The target is a HIRAN domain-containing protein from an unclassified Aeromicrobium, and the sequence used here may be a single domain of it. Its binding site combines a few strand residues with the surrounding loops.

Target sequence: MGFFGGLFKQAPPKEASFAPVHGEQMFVGESHYQSELVELLKSRGHVSKSMAECRVPINEPFTARLVPEPRNPHDANAVAVVVENHTVAYLSRANAKEYRKSFGTREGQVAVSLWVKPRGKGIVSVWPQE

The binder is a 77-residue minibinder that meets this site with two helices.

Starting design: SKEEKKEELEKELIQLIIFFIIQFIEFLKFLKRIEVKKKNGKPAFTRRTLYRFGFHLKPLKDLIEAIIEVIQELKQL

A model of the two together, with the target as the first chain:
Amino acid sequence: MGFFGGLFKQAPPKEASFAPVHGEQMFVGESHYQSELVELLKSRGHVSKSMAECRVPINEPFTARLVPEPRNPHDANAVAVVVENHTVAYLSRANAKEYRKSFGTREGQVAVSLWVKPRGKGIVSVWPQE
Amino acid sequence: SKEEKKEELEKELIQLIIFFIIQFIEFLKFLKRIEVKKKNGKPAFTRRTLYRFGFHLKPLKDLIEAIIEVIQELKQL
């Protein structure tokens, strides 16, 4: 517990670390969150034109929260990937199930990279960072 | 002009190659850190380590594909 109000504030959740269950991508659904992902890259100094005309890769590190959604009507095991209060992806169903087995509804953290590949038309991917 | 386009493509190619070398060095550093466990007396990687291979190989693959595209465009000038 820290001195400055630490008695009234929970410690941040520990970084979650687990392997993909079936060799699938850990994160899915980034296509639905492209505007949020672009805004995150803009907050780090990138501009829309350079993302669209990316001639060398963009690789921008962030800390993501892993946020279980037990009331999600499509999947009670859903785990959202949240960067700076923006949902940007979900864990794949297999990885979400393994996360919920290990952590229940507790939040976790994971280091991620927002990746724009060269000549990739500005599409942003979310990757776990080591 | 063709000369301007050629200069742009050559500059892009050099940048992509430099970035590939940087990423390849990161991959070599990863290889030095790999913990190898034995399973049935044979070397085996953990599931996390196999996923980390994919993480390090992805940017290398993307860079190789881009380098090939630039080379093809240069050949067509």

The target's strands contribute N59, S113, W115, W127 and P128. Its loops add a stretch from E15 to M26, along with R55 to P57, K117 to R119, Q129 and E130. All structures and binding effects described here are computed, and none has been measured. Each candidate is built on the best design so far, called the template, and compared with it.

The first candidate is E69→Q + E73→Y, in the binder's second helix, where both glutamates form salt bridges with the target's R119. The result is a predicted loss. Q69 and Y73 each lie against the arginine, but neither offers it a negative charge, which is the likely cost. The starting design remains the template.

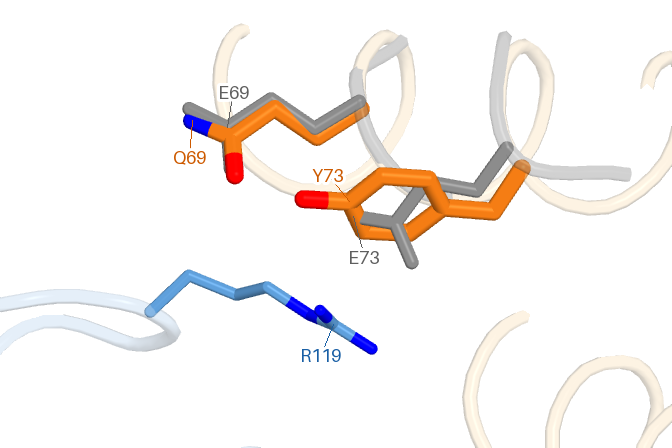
E69→Q + E73→Y beside the target's R119, with old side chains in gray, new ones in orange and target residues in blue. Here and below, any dashes link polar atoms that lie close in one sampled model; only those that persist from model to model count as bonds in the text.

E69→Q is then tried alone, replacing a glutamate that both touches R119 and pairs with its charge. Predicted binding is essentially unchanged, and the template stays. Q69 keeps the contact without the salt bridge. That bridge seems dispensable while the binder's E73 is present, so the previous loss probably comes from E73→Y or from removing both charges together.

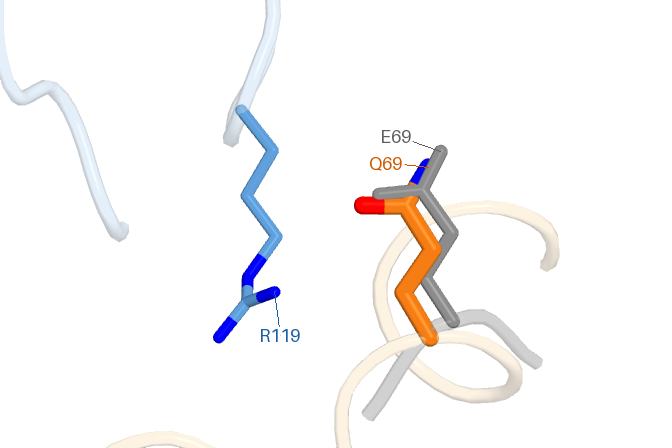
E69→Q next to the target's R119.

Q15→M + A66→I alters both helices. The binder's Q15, in the first, rests against the target's V56, and A66, in the second, against P118. A large predicted loss follows, and the pair is dropped. The candidate cannot be placed reliably on the target, so there are no new contacts to interpret and no way to divide the blame.

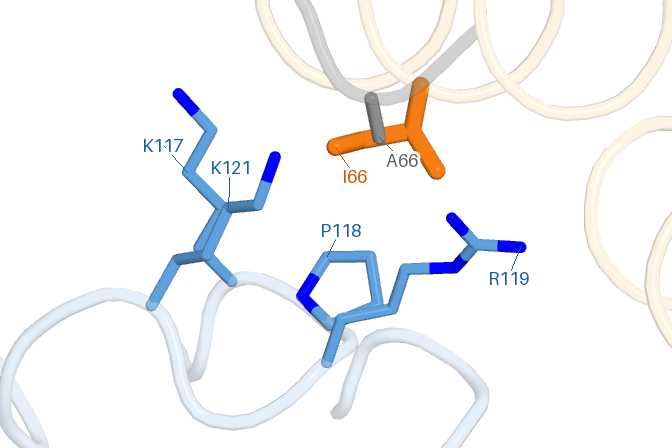
A66→I with the target's K117, P118, R119 and K121.

In F55→I + E69→Q, the second helix gives up a phenylalanine that lies across the target's W127, P128 and Q129, as well as the glutamate at 69 that pairs with R119. This brings a predicted gain and becomes the template. I55 still touches P128 and Q129 and makes a backbone hydrogen bond with W127, while Q69 stays against R119. Elsewhere, the binder's R48 pairs with the target's E15, and its R47 leaves the target's A19. Since E69→Q was neutral alone, F55→I is the probable source, perhaps because a smaller side chain lets the helix settle more closely.

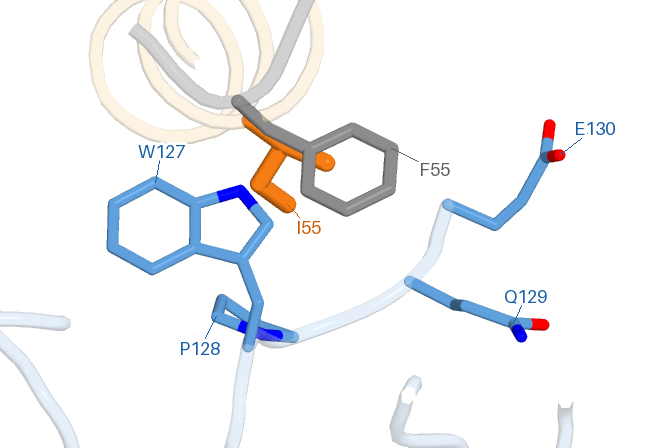
F55→I among the target's W127, P128, Q129 and E130.

R52→L + P59→K also falls in the second helix. In the template, R52 only grazes the target's E130, and P59 sits against W115. The pair yields a predicted gain, and both replacements are carried forward. L52 lies on P128 and Q129. The binder's K59 runs along the target's W115 and W127 and hydrogen-bonds to its N59 and S113. The binder's F30 also reaches E130, and Y51 meets the target's Q25 and the backbone of M26, while L50 loses the target's H22. Lysine plausibly suits this spot because its hydrocarbon stem can cover aromatic rings while its tip finds polar partners. Removing a proline may also help the helix, but this candidate cannot separate the two replacements.

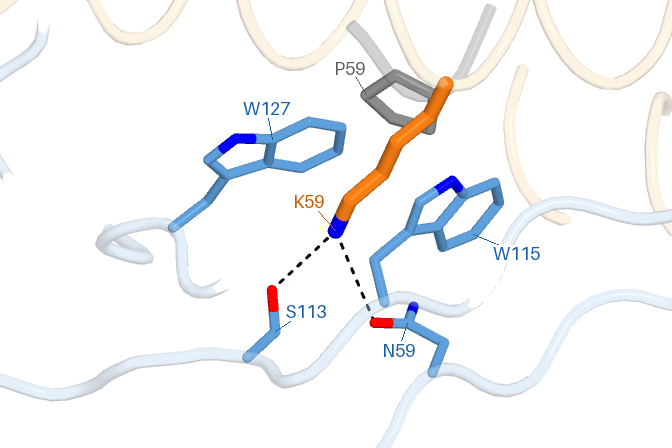
P59→K with the target's N59, S113, W115 and W127.

Next comes I55→P, at a binder position that now leans on the target's W127. There is no clear predicted gain or loss, so isoleucine stays. Proline touches W127 and P128, and the binder's L52 picks up E130. A compact nonpolar side chain appears sufficient here, even one that usually disturbs helices.

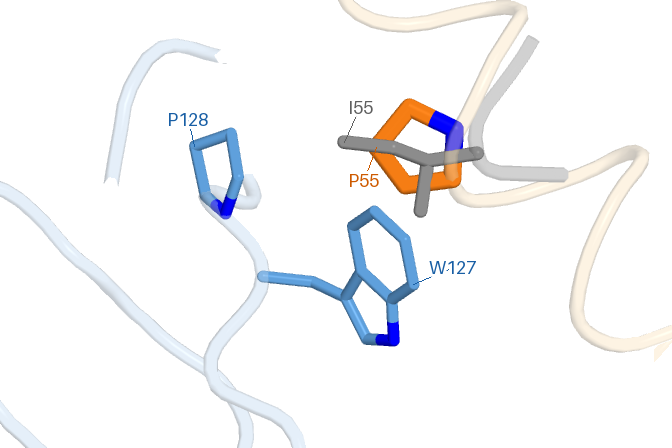
I55→P beside the target's W127 and P128.

E12→R + F30→L changes the first helix. E12 lies against the target's R55 and forms salt bridges with it and R119, while F30 touches E130. The predicted loss is large, and the template is kept. R12 still contacts R55 but brings positive charge close to both target arginines, and L30 finds no lasting partner. A new salt bridge from the binder's E8 to R55 does not make up the difference. Repulsion is a likely cause, although the charge reversal is not tested alone.

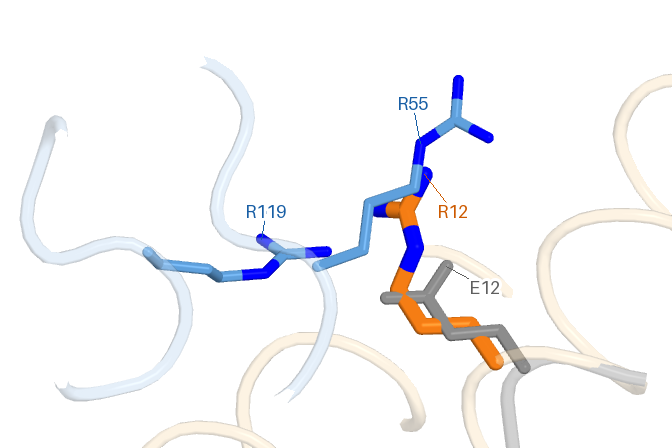
E12→R near the target's R55 and R119.

K59→L replaces the binder lysine that spans the target's W115 and W127 and hydrogen-bonds to its N59 and S113. It is rejected with a large predicted loss. Leucine retains only W115, though the binder's R48 gains a hydrogen bond to the backbone of the target's Q129. Nonpolar contact alone is evidently not enough, which suggests that lysine's reach and polar tip matter.

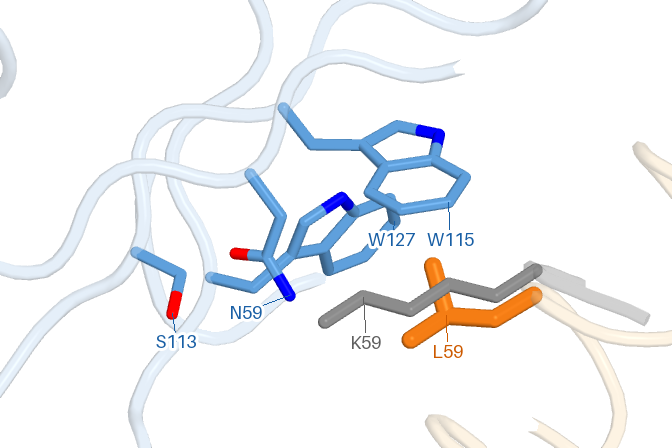
K59→L with the target's N59, S113, W115 and W127.

L16→R concerns a first-helix leucine that touches the target's V56 and P118. The models give a large predicted loss, so leucine remains. R16 hydrogen-bonds to the backbone of the target's C54 and R55 and contacts R55 and P118, but its charge sits near R119. The binder's Q15 also loses V56. The added hydrogen bonds probably cannot pay for placing a cation on a nonpolar patch flanked by arginines.

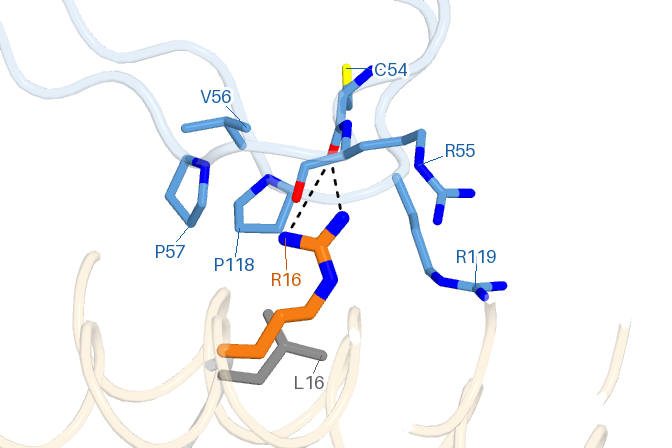
L16→R among the target's C54, R55, V56, P57, P118 and R119.

A66→I now appears by itself, at a second-helix alanine that faces the target's P118 and R119. Here the outcome is a large predicted loss, and the template holds. Isoleucine keeps those contacts and adds K117, so a wider footprint does not guarantee a better design. The helix may pass too close to this loop to accommodate a larger group, which could also explain the earlier Q15→M + A66→I result.

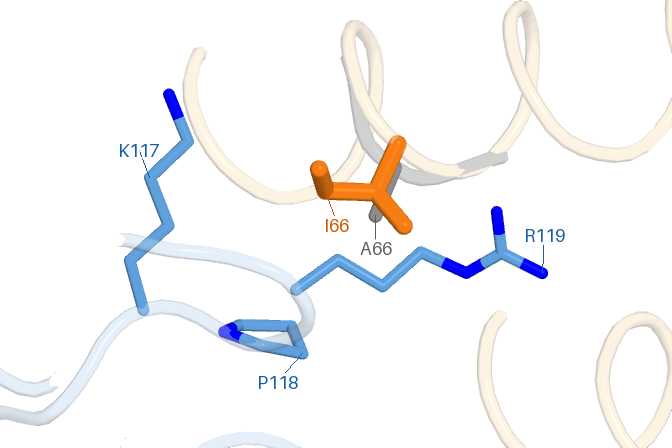
A66→I against the target's K117, P118 and R119.

F30→N exchanges the binder's ring beside the target's E130 for a small polar group. Predicted binding stays level, and the replacement is not adopted. N30 only brushes E130, while the binder's Q23 meets W115 and its L52 meets E130. The ring seems to contribute little, which strengthens the suspicion that E12→R drove the loss in E12→R + F30→L.

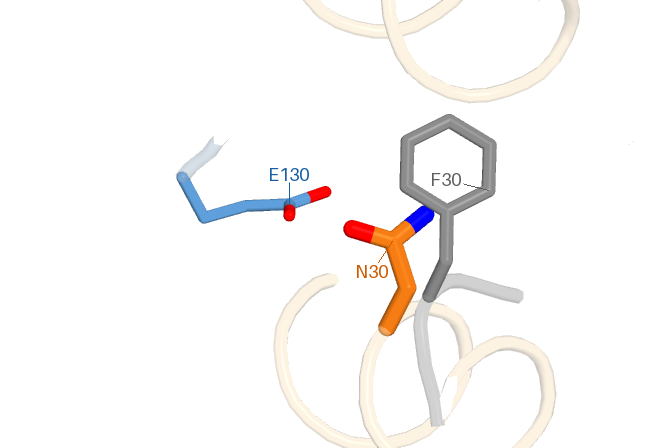
F30→N next to the target's E130.

A66→L offers a differently branched side chain in place of the alanine against the target's P118 and R119. A large predicted loss rules it out. Like isoleucine, leucine extends to K117. The binder's L16 also loses P118, and its D62 loses a hydrogen bond to W115. These disturbances fit the idea that bulk at 66 pushes neighboring residues away from their partners.

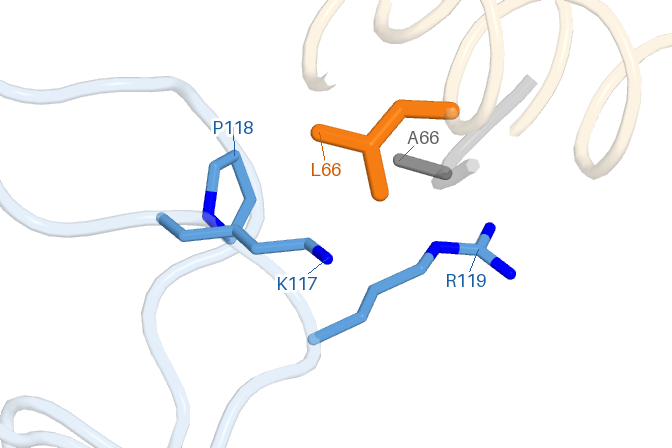
A66→L against the target's K117, P118 and R119.

L16→R + A66→V changes binder residues on both helices around the target's P118. L16 also touches V56, and A66 also touches R119. Together they produce a large predicted loss, and neither is kept. R16 lies against P118 and the like-charged R55 of the target, and the binder's E12 no longer rests on R55. V66 keeps alanine's contacts. Because L16→R alone is already very costly, this says little about valine.

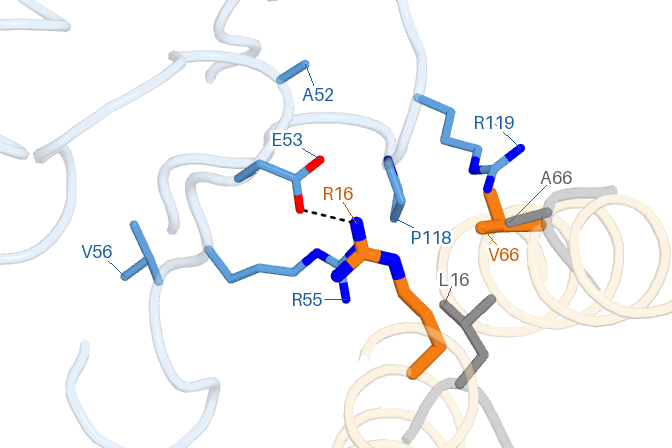
L16→R + A66→V with the target's A52, E53, R55, V56, P118 and R119.

R47→K + Q69→E alters opposite ends of the second helix, where R47 touches the target's A19 and Q69 touches R119. The prediction is unchanged for practical purposes, as is the template. K47 only skims A19 and P20, and E69 restores the salt bridge to R119. This agrees with the earlier indifference at position 69 and suggests that the contact at 47 is peripheral.

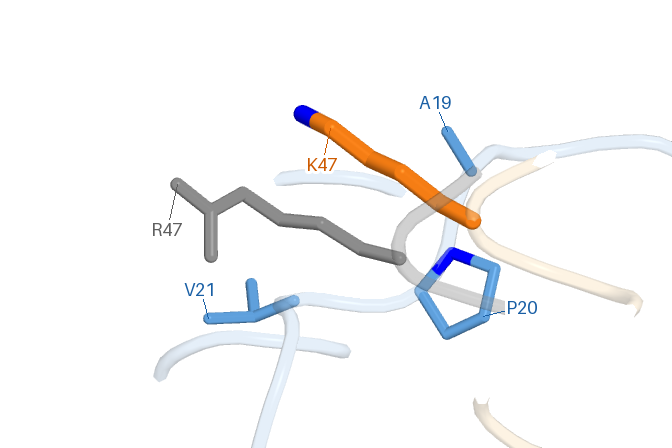
R47→K near the target's A19, P20 and V21.

R33→H + K59→V replaces the binder's R33, salt-bridged to the target's E130, and the lysine that engages the target's N59, S113, W115 and W127. This candidate is set aside with a large predicted loss. H33 hardly reaches E130. V59 touches both tryptophans but has no side-chain group for hydrogen bonding. The parallel with K59→L points to lysine's polar tip, although the lost salt bridge at 33 may contribute.

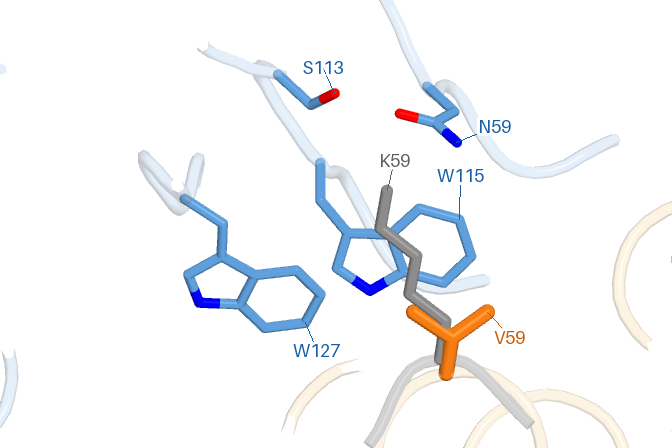
K59→V with the target's N59, S113, W115 and W127.

L63→I rearranges a second-helix side chain that touches the target's P57 and P118. The result is a predicted gain, and it becomes the template. I63 keeps P57 and trades P118 for W115. The two residues have the same size and similar chemistry, so shape is the likely explanation: branching nearer the backbone may fit better between the proline and the tryptophan.

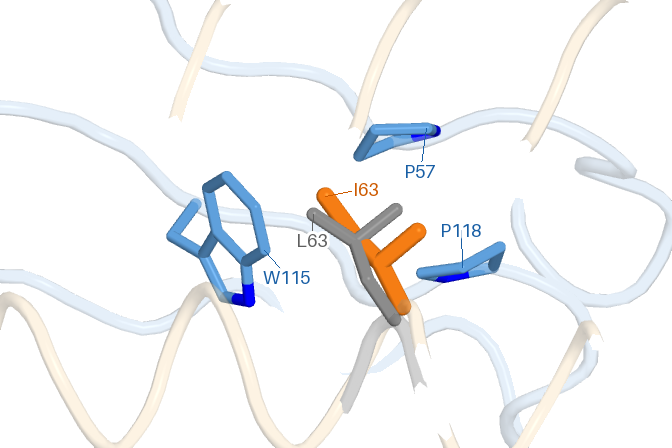
L63→I among the target's P57, W115 and P118.

L9→T + L16→H makes the first helix more polar. L9 is only marginally in contact with the target's R119, while L16 rests on P118. A predicted loss leaves the template in place. T9 has no persistent contact, and H16 stays on P118. The binder's F19 shifts from the target's V56 toward its N59 and W115, Q15 also loses V56, and D62 loses its hydrogen bond to W115. A preference for leucine at 16 would fit this and the arginine results, but L9→T may share the cost.

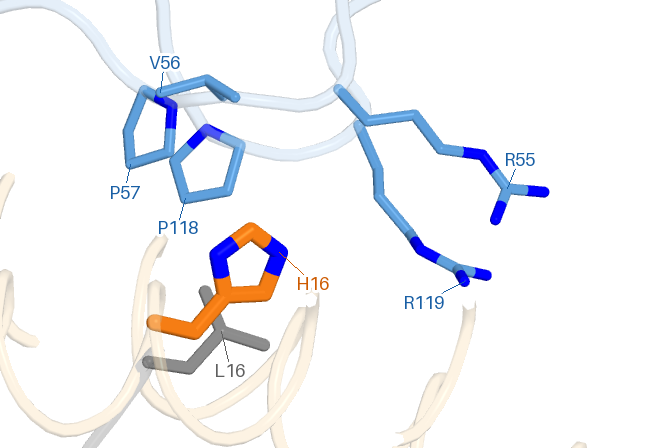
L16→H with the target's R55, V56, P57, P118 and R119.

The best design overall is the template carrying R52→L + F55→I + P59→K + L63→I + E69→Q. It shows a large predicted gain over the start, and its interface is modelled with confidence.

Final design: SKEEKKEELEKELIQLIIFFIIQFIEFLKFLKRIEVKKKNGKPAFTRRTLYLFGIHLKKLKDIIEAIIQVIQELKQL

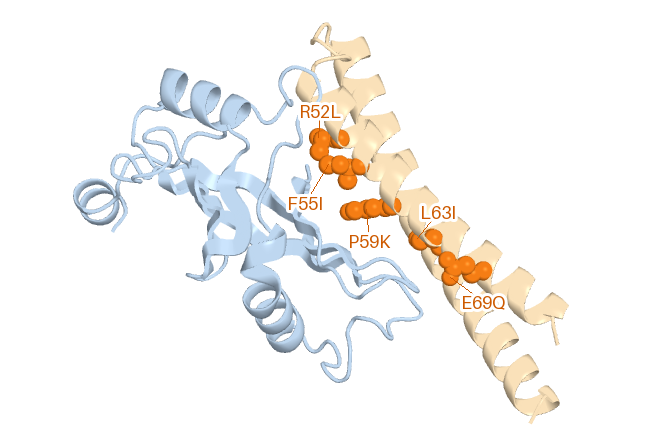
The final complex, with the target in pale blue, the binder in pale orange and side chains that differ from the start as orange spheres.

Against this target, the predictions favor a close-fitting second helix with lysine at binder position 59, lying along the target's W115 and W127 and hydrogen-bonding to its N59 and S113. Around it they favor moderately sized nonpolar side chains: isoleucine at 63 against P57 and W115, and isoleucine or proline at 55 against W127 and P128. Leucine at 52 fits beside P128 and Q129, though its benefit is never isolated. Near the target's P118, the preferred binder residues are leucine at 16 and a small alanine at 66.

Acidic residues at binder positions 12 and 73 appear to suit the target's R55 and R119, on the evidence of paired replacements. Position 69 accepts glutamate or glutamine, and 30 and 47 seem tolerant. The predictions argue against positive charge at 12 or 16, bulky side chains at 66, and purely nonpolar substitutes for the lysine at 59.